Editing a minibinder against cleavage and polyadenylation specificity factor subunit 5

Our target is cleavage and polyadenylation specificity factor subunit 5 from Rozella allomycis.

Target sequence: MSVIFPLSNYFIGVKDIVSDDYLSSRKKIEQLEKDYPTLGLHVSVEAVIVAHEHNHPLIFTPGGFLKIGEDEVEGLKRILNDLLAPVNETIEWEIGEVISHWWRPHFTMDMYPYPLPHIKQQKELKKVFLVGLPEKCTFSVPKAFKVAAVPMIDVYENRANFGAIISSIPHVLSRFQFVFA

Starting binder: GSNIVFIPLGSSELISEIADVLSSSKSKEDILKFFDEAIKKNKDEKYVKRLKKLRNNVFISPTGKIYLIGDPDDFSDEELEKLLKELKEYKKKQ

In silico complex, binder last:
Amino acid sequence: MSVIFPLSNYFIGVKDIVSDDYLSSRKKIEQLEKDYPTLGLHVSVEAVIVAHEHNHPLIFTPGGFLKIGEDEVEGLKRILNDLLAPVNETIEWEIGEVISHWWRPHFTMDMYPYPLPHIKQQKELKKVFLVGLPEKCTFSVPKAFKVAAVPMIDVYENRANFGAIISSIPHVLSRFQFVFA
Amino acid sequence: GSNIVFIPLGSSELISEIADVLSSSKSKEDILKFFDEAIKKNKDEKYVKRLKKLRNNVFISPTGKIYLIGDPDDFSDEELEKLLKELKEYKKKQ
């Protein structure tokens, strides 16, 4: 049983970004291809963060790559704070369980929910976590980013527009009971 | 909030500015009209192909929100600057 709070509990401000390390999905794959011969399998983490508007669940899915040897929970907190925490602050994220795994078999956009058996060397493993918010907090979003919480029903069965990972979230979350505060 | 949701597959201040101008649109028809006018007046086949791809990604969801989902890597920085300029000019004529 998970409590989720109204989106109106959260103030969203703007901050100046101090790092331009964020890469587009295509640029991330190009970097992965350059690094893979040396570093091998890359692990990425993604949060599924849930709030609601009048009992309609909204989702937001930030993520990024772990550093080499980085603990996945600490890495996810780092990524989330870098993107969303006010300058010189942290947000008290409640990192929940891994709710799905996705494997990248090639240096392409394609990811699969299981490692393809004919591919001996997966390129990336993405772990998707359910992440809880404190009852209220302030977010600060870098100027260069546009962040939106989208209604869960908008991604439902909409792989063509949202891709396999995001469109699967409503089904993956169906085993959880959310209490709408 | 905005009826228009831009989901970035990458980010930059150019992309953020384009998203801001698009989010001020009043309807899906207004957005599509902009793309149709831009496609008609431009001669660069690669740019026009990318505009058509972006136009085809505009949709209305079950909640009535208007989504524009784009891969900014399809566009060069020069093309993004051009798109932003054309959007601002279109909005001035409104």

Every structure and binding effect here is a computed prediction, and nothing has been measured.

The first candidate is S61->G, in the binder's second strand, where serine rests against the target's D154 and hydrogen bonds to it. This edit is expected to enhance affinity. Glycine only grazes D154, but the binder's neighboring P62 now settles against the target's I153 and D154. Removing the side chain probably lets the loop sit closer, which outweighs the lost bond. This becomes the template, the best design so far and the one we edit next.

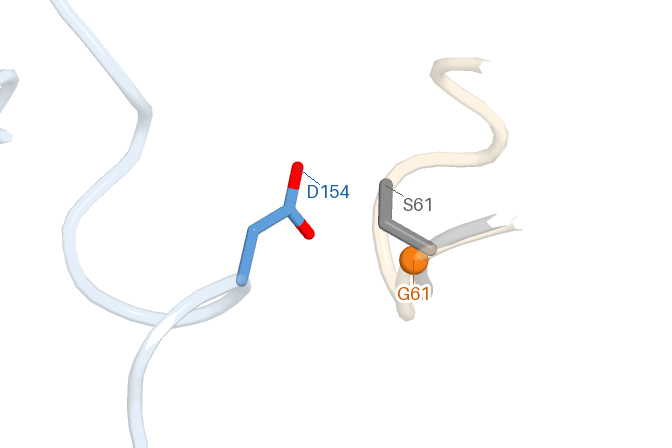
S61->G beside the target's D154, with the old side chain gray, the new one orange and target residues blue. Each close-up shows one of several predicted models, with close polar atoms joined by dashes; only those that persist from model to model count as bonds in the text.

Next comes V5->Q + T63->S + K65->R. V5, in the first strand, brushes the target's A148. Loop residue T63 hydrogen bonds to the target's D154 and, like K65 in the third strand, leans on its P151. The set is predicted to be harmless, with no real gain, so the template stays. Q5 still only skims A148, S63 keeps the hydrogen bonds with less packing, and R65 adds a bond to the target's A149 backbone. Small gains and losses may cancel.

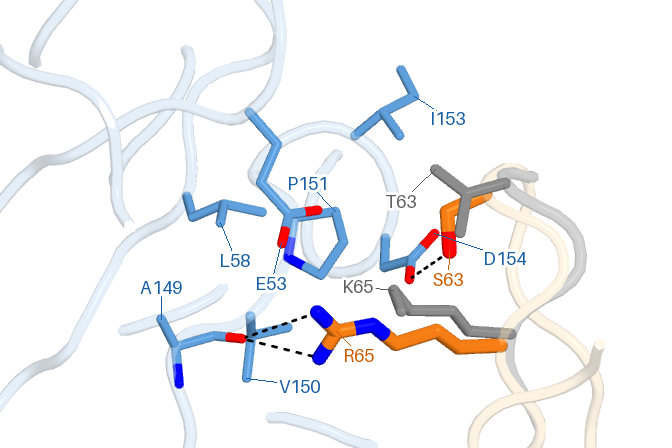
T63->S + K65->R near the target's A149, P151 and D154.

Now take E13->R + D20->E + F59->G. In the first helix, E13 lies against the target's A144 and D20 forms a salt bridge with its K146, while F59, in the second strand, covers the target's N161 and F162. These edits are expected to hurt badly, and we drop them. The complex cannot be modelled reliably, so there are no new contacts to read. Stripping an aromatic ring from F162 is a plausible cause, though the helix edits may contribute.

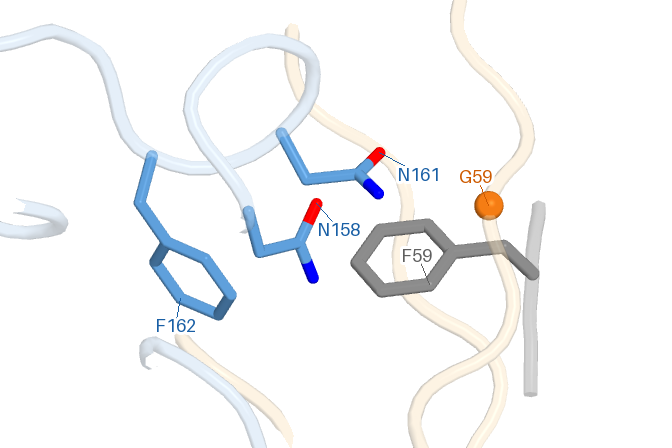
F59->G facing the target's N158, N161 and F162.

In S11->G + T63->S + K65->R, the pair at the target's P151 and D154 returns with an edit to S11, a loop residue that bonds to the target's Y22 backbone and touches its F145. The combination is predicted to be helpful and becomes the template. G11 makes only light contact, S63 holds D154, and R65 reaches both the A149 backbone and the target's E53. The binder's E13 gains contact with target K143, while its A19 leaves target K146. Since the pair brought no gain earlier, I suspect glycine lets the loop settle, but it is never tested alone.

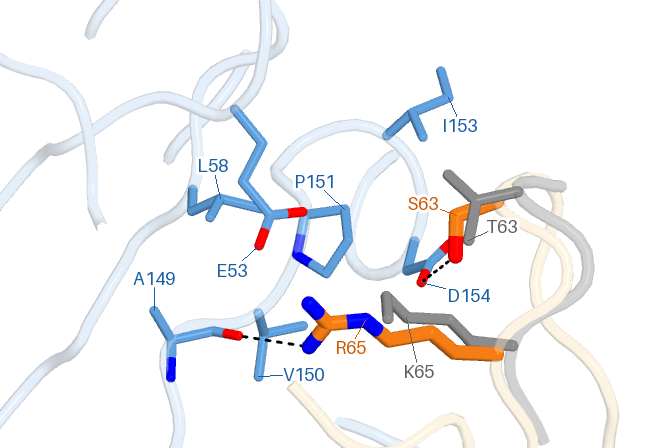
T63->S + K65->R among the target's E53, A149, P151 and D154.

K40->E reverses a charge in the second helix, at a residue with no lasting hold on the target. Affinity is expected to stay about level, and the template stands. E40 also stays clear of the target. Elsewhere, the binder's D73 loses its bonds to the target's R26, at no apparent cost.

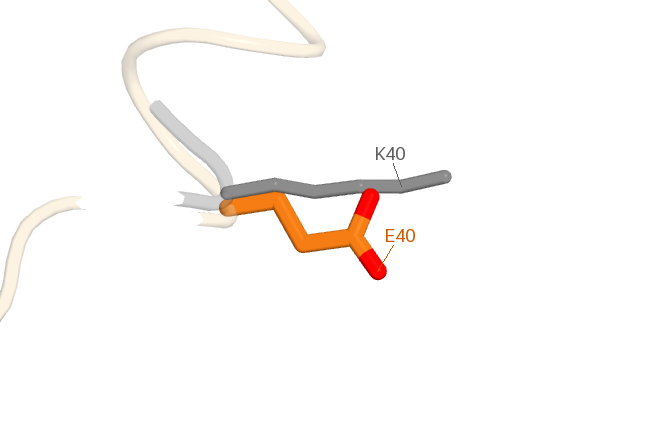
K40->E, with no target residue near enough to draw.

Consider L9->A + S12->V + E13->L. Loop residues L9 and S12 make backbone hydrogen bonds with the target's S25 and A144, respectively. E13 touches the target's K143 and A144, close to the like charge of its D16. A large reduction in affinity is expected, so we keep the template. The binder shifts position: A9 meets the target's I166, V12 and L13 lose contact, and the binder's I69 comes off the target's F162. Greasy side chains may suit this polar edge poorly.

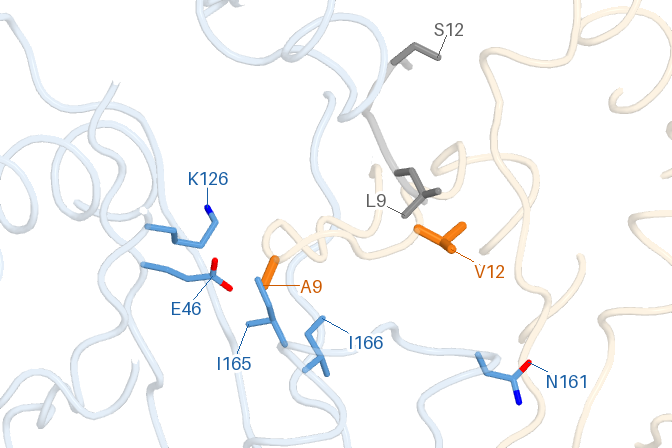
L9->A + S12->V, with the old binder laid onto the new pose, near the target's N161, I165 and I166.

The next candidate is G11->A + F59->Y + D73->E. G11 skims the target's Y22, A144 and F145, F59 covers its N161 and F162, and loop residue D73 bonds to its S24 and R26. Together they are predicted to be very harmful and are discarded. Yet A11 touches F145, and Y59 adds hydrogen bonds to the target's N158 and D154 backbone. E73 keeps S24 but loses R26, and the binder's L9 and S16 lose their bonds to the target backbone. The new bonds apparently cannot make up for these losses.

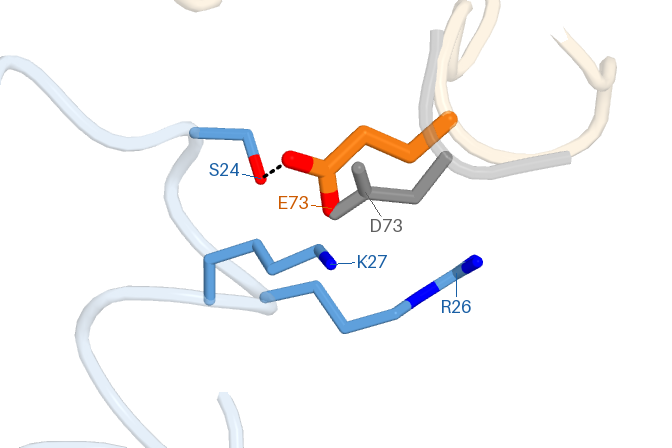
D73->E beside the target's S24, R26 and K27.

With L9->R + E13->D + Y67->K, we alter the residue bonded to the target's S25, the one against its K143 and A144, and a third-strand tyrosine. Y67 lies across the target's V150 and F162 and hydrogen bonds to its D154. This candidate is expected to hurt severely and is set aside. No trustworthy binding arrangement emerges. Lysine could pair with D154 but cannot supply a ring's flat surface, and R9 brings positive charge toward the target's R26. Either might be responsible.

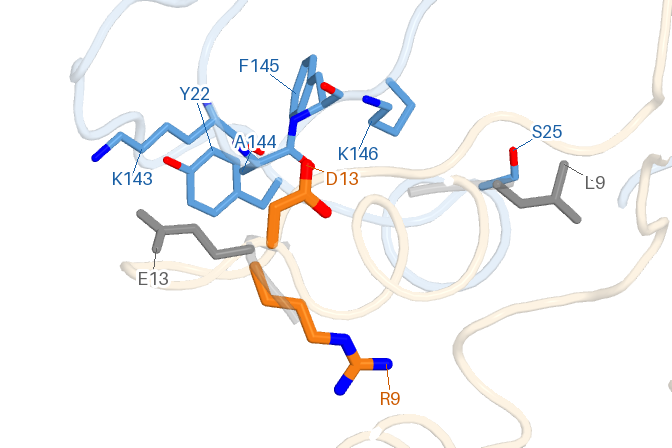
L9->R + E13->D, laid onto the earlier design's pose, near the target's S25, K143 and A144.

We turn to G11->F + S16->G + R65->K. G11 lightly meets the target's Y22 and F145. S16, in the first helix, bonds to the target's K143 backbone, and R65 engages its E53, A149 and P151. The edits are expected to reduce affinity, leaving the template in place. F11 nestles against Y22 and F145, but G16 loses the hydrogen bond and K65 retains only P151. The lost polar contacts, and glycine's tendency to loosen a helix, probably outweigh the added ring.

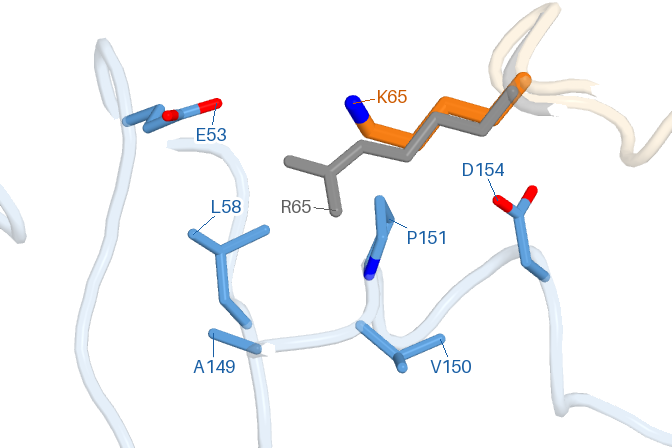
R65->K near the target's E53, A149 and P151.

Then we have V5->Q + F6->V + K40->E. V5 brushes the target's A148, while its strand neighbor F6 and the helical K40 make no sustained contact. This set is expected to help, and we carry it forward. Q5 now rests more firmly on A148 and the binder's P8 meets the target's K146, although R65 loses its bridge to the target's E53. V6 and E40 have no firm contacts. Earlier candidates with Q5 or E40 brought no gain, so the smaller residue at 6 may let the strand fit better, perhaps in concert with them.

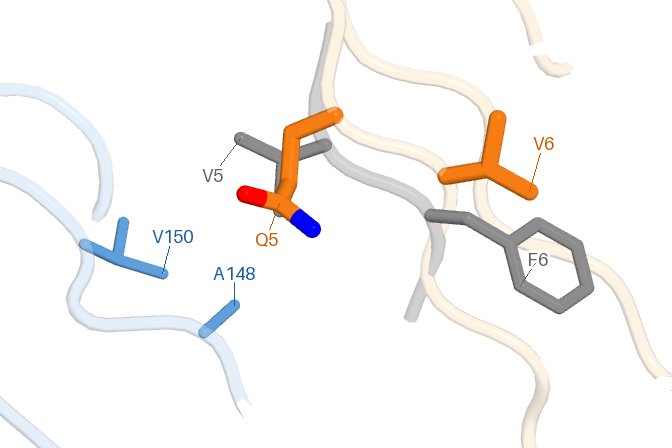
V5->Q + F6->V beside the target's A148 and V150.

In S12->N + S23->E + N56->G, S12 now just grazes the target's A144, while S23 in the first helix and N56 in the third have no stable partner on the target. Enhanced affinity is expected, and this becomes the template. N12 reaches the target's D21, and E23 forms a salt bridge with its K146, joining the binder's D20. G56 stays out of contact. More negative charge beside that lysine is a reasonable explanation, but the edits share the credit.

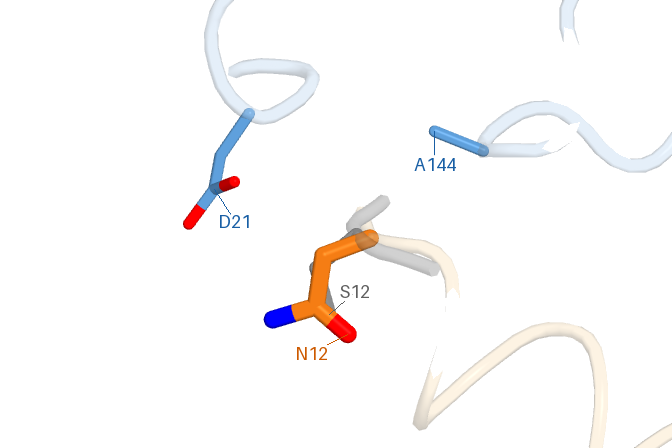
S12->N near the target's D21 and A144.

Now comes L9->I + E13->K + D73->R. At this point L9 skims the target's S24 and S25, E13 lies against its K143 and A144, and D73 bonds to its S24 and bridges to its K27. The trio is predicted to be harmful, and we pass on it. I9 and K13 make only faint contact, R73 sits beside the target's positive R26, and the binder's N12 slips off target D21. Both charge reversals face basic residues, so repulsion is a likely cause.

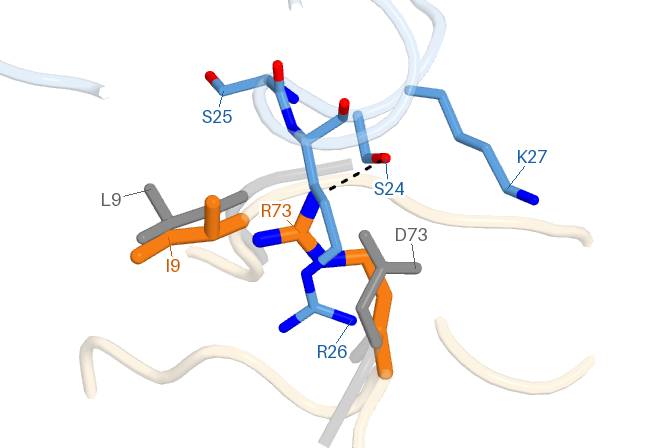
D73->R + L9->I along the target's S24, S25, R26 and K27.

V6->I enlarges a first-strand residue that now brushes the target's K146. It is predicted to be harmless but no improvement, so valine stays. I6 makes the same faint contact, suggesting that the extra carbon finds little to do.

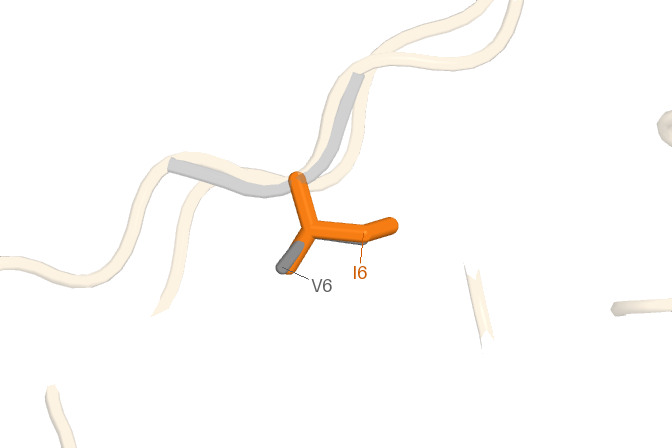
V6->I, with no target residue close enough to show.

Take E13->H + S16->T + D71->E. E13 touches the target's K143 and A144, S16 bonds to both their backbones, and loop residue D71 forms a salt bridge with the target's R26. These edits are expected to hurt and are not kept. H13 preserves the packing, but T16 bonds only to A144, and E71 loses the bridge. Even conservative swaps can fail, presumably because polar contacts depend on exact length and shape.

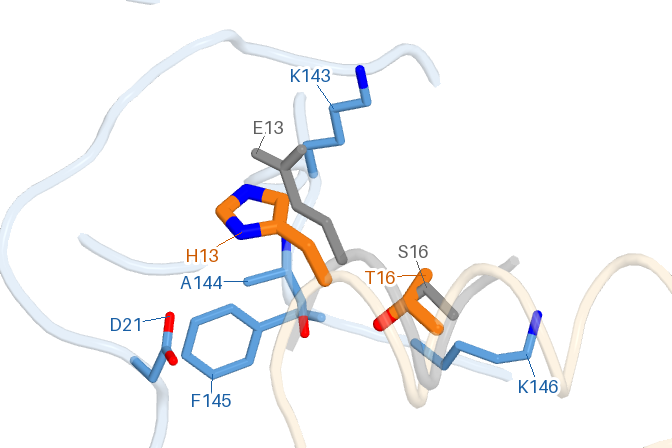
S16->T + E13->H beside the target's K143, A144 and K146.

Another candidate is L9->Q + G10->Y + D73->E. L9 and G10 lightly trace the target's loop around S24, and D73 engages its S24, R26 and K27. Affinity is expected to fall sharply, so the template holds. Q9 loses contact, Y10 presses on S24, and E73 bridges to R26 instead of K27. The binder's G11 and N12 let go of the target's Y22 and D21, which suggests that the bulky tyrosine displaces the loop.

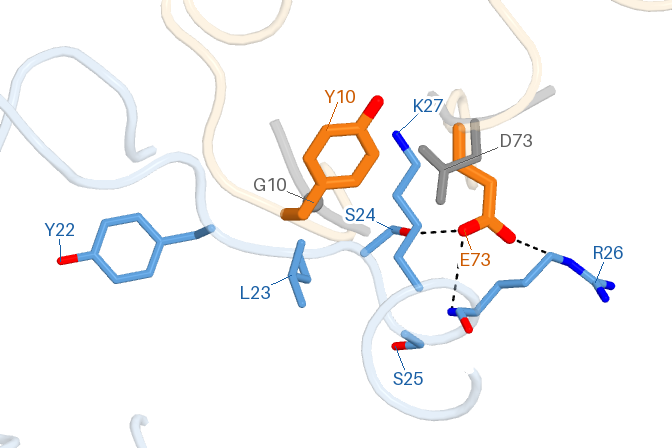
D73->E + G10->Y near the target's Y22, S24, R26 and K27.

The best design is therefore the template carrying V5->Q + F6->V + S11->G + S12->N + S23->E + K40->E + N56->G + S61->G + T63->S + K65->R. It is predicted to bind far better than the start, with a confidently modelled interface.

Final binder: GSNIQVIPLGGNELISEIADVLESSKSKEDILKFFDEAIEKNKDEKYVKRLKKLRGNVFIGPSGRIYLIGDPDDFSDEELEKLLKELKEYKKKQ

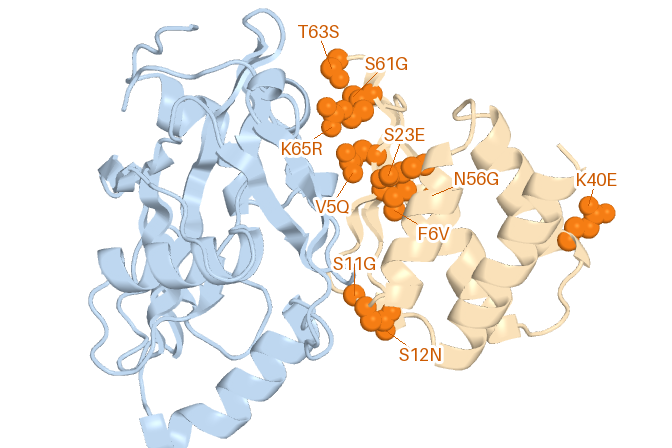
The final complex, with the target pale blue, the binder pale orange and side chains changed from the start as orange spheres.

So what does this target want? The predictions favor aromatic and hydrophobic side chains, the binder's F59, Y67 and I69, over the target's F162. Around target P151 and D154, they favor glycine at binder position 61, proline at 62, a small hydroxyl at 63 and arginine at 65. They also favor acids facing the target's basic residues: D20 and E23 at K146, and D71, D73 and D74 at R26 and K27. Along the target's loops, they favor L9, glycines at 10 and 11, N12, E13 and a small hydrogen bond donor at 16.

They disfavor losing the rings at binder positions 59 and 67, adding bulk at 10 or 11, placing positive charge at 13 or 73, and lengthening the aspartates at 71 and 73. These warnings come from combined edits, so each is an inference about where to take care.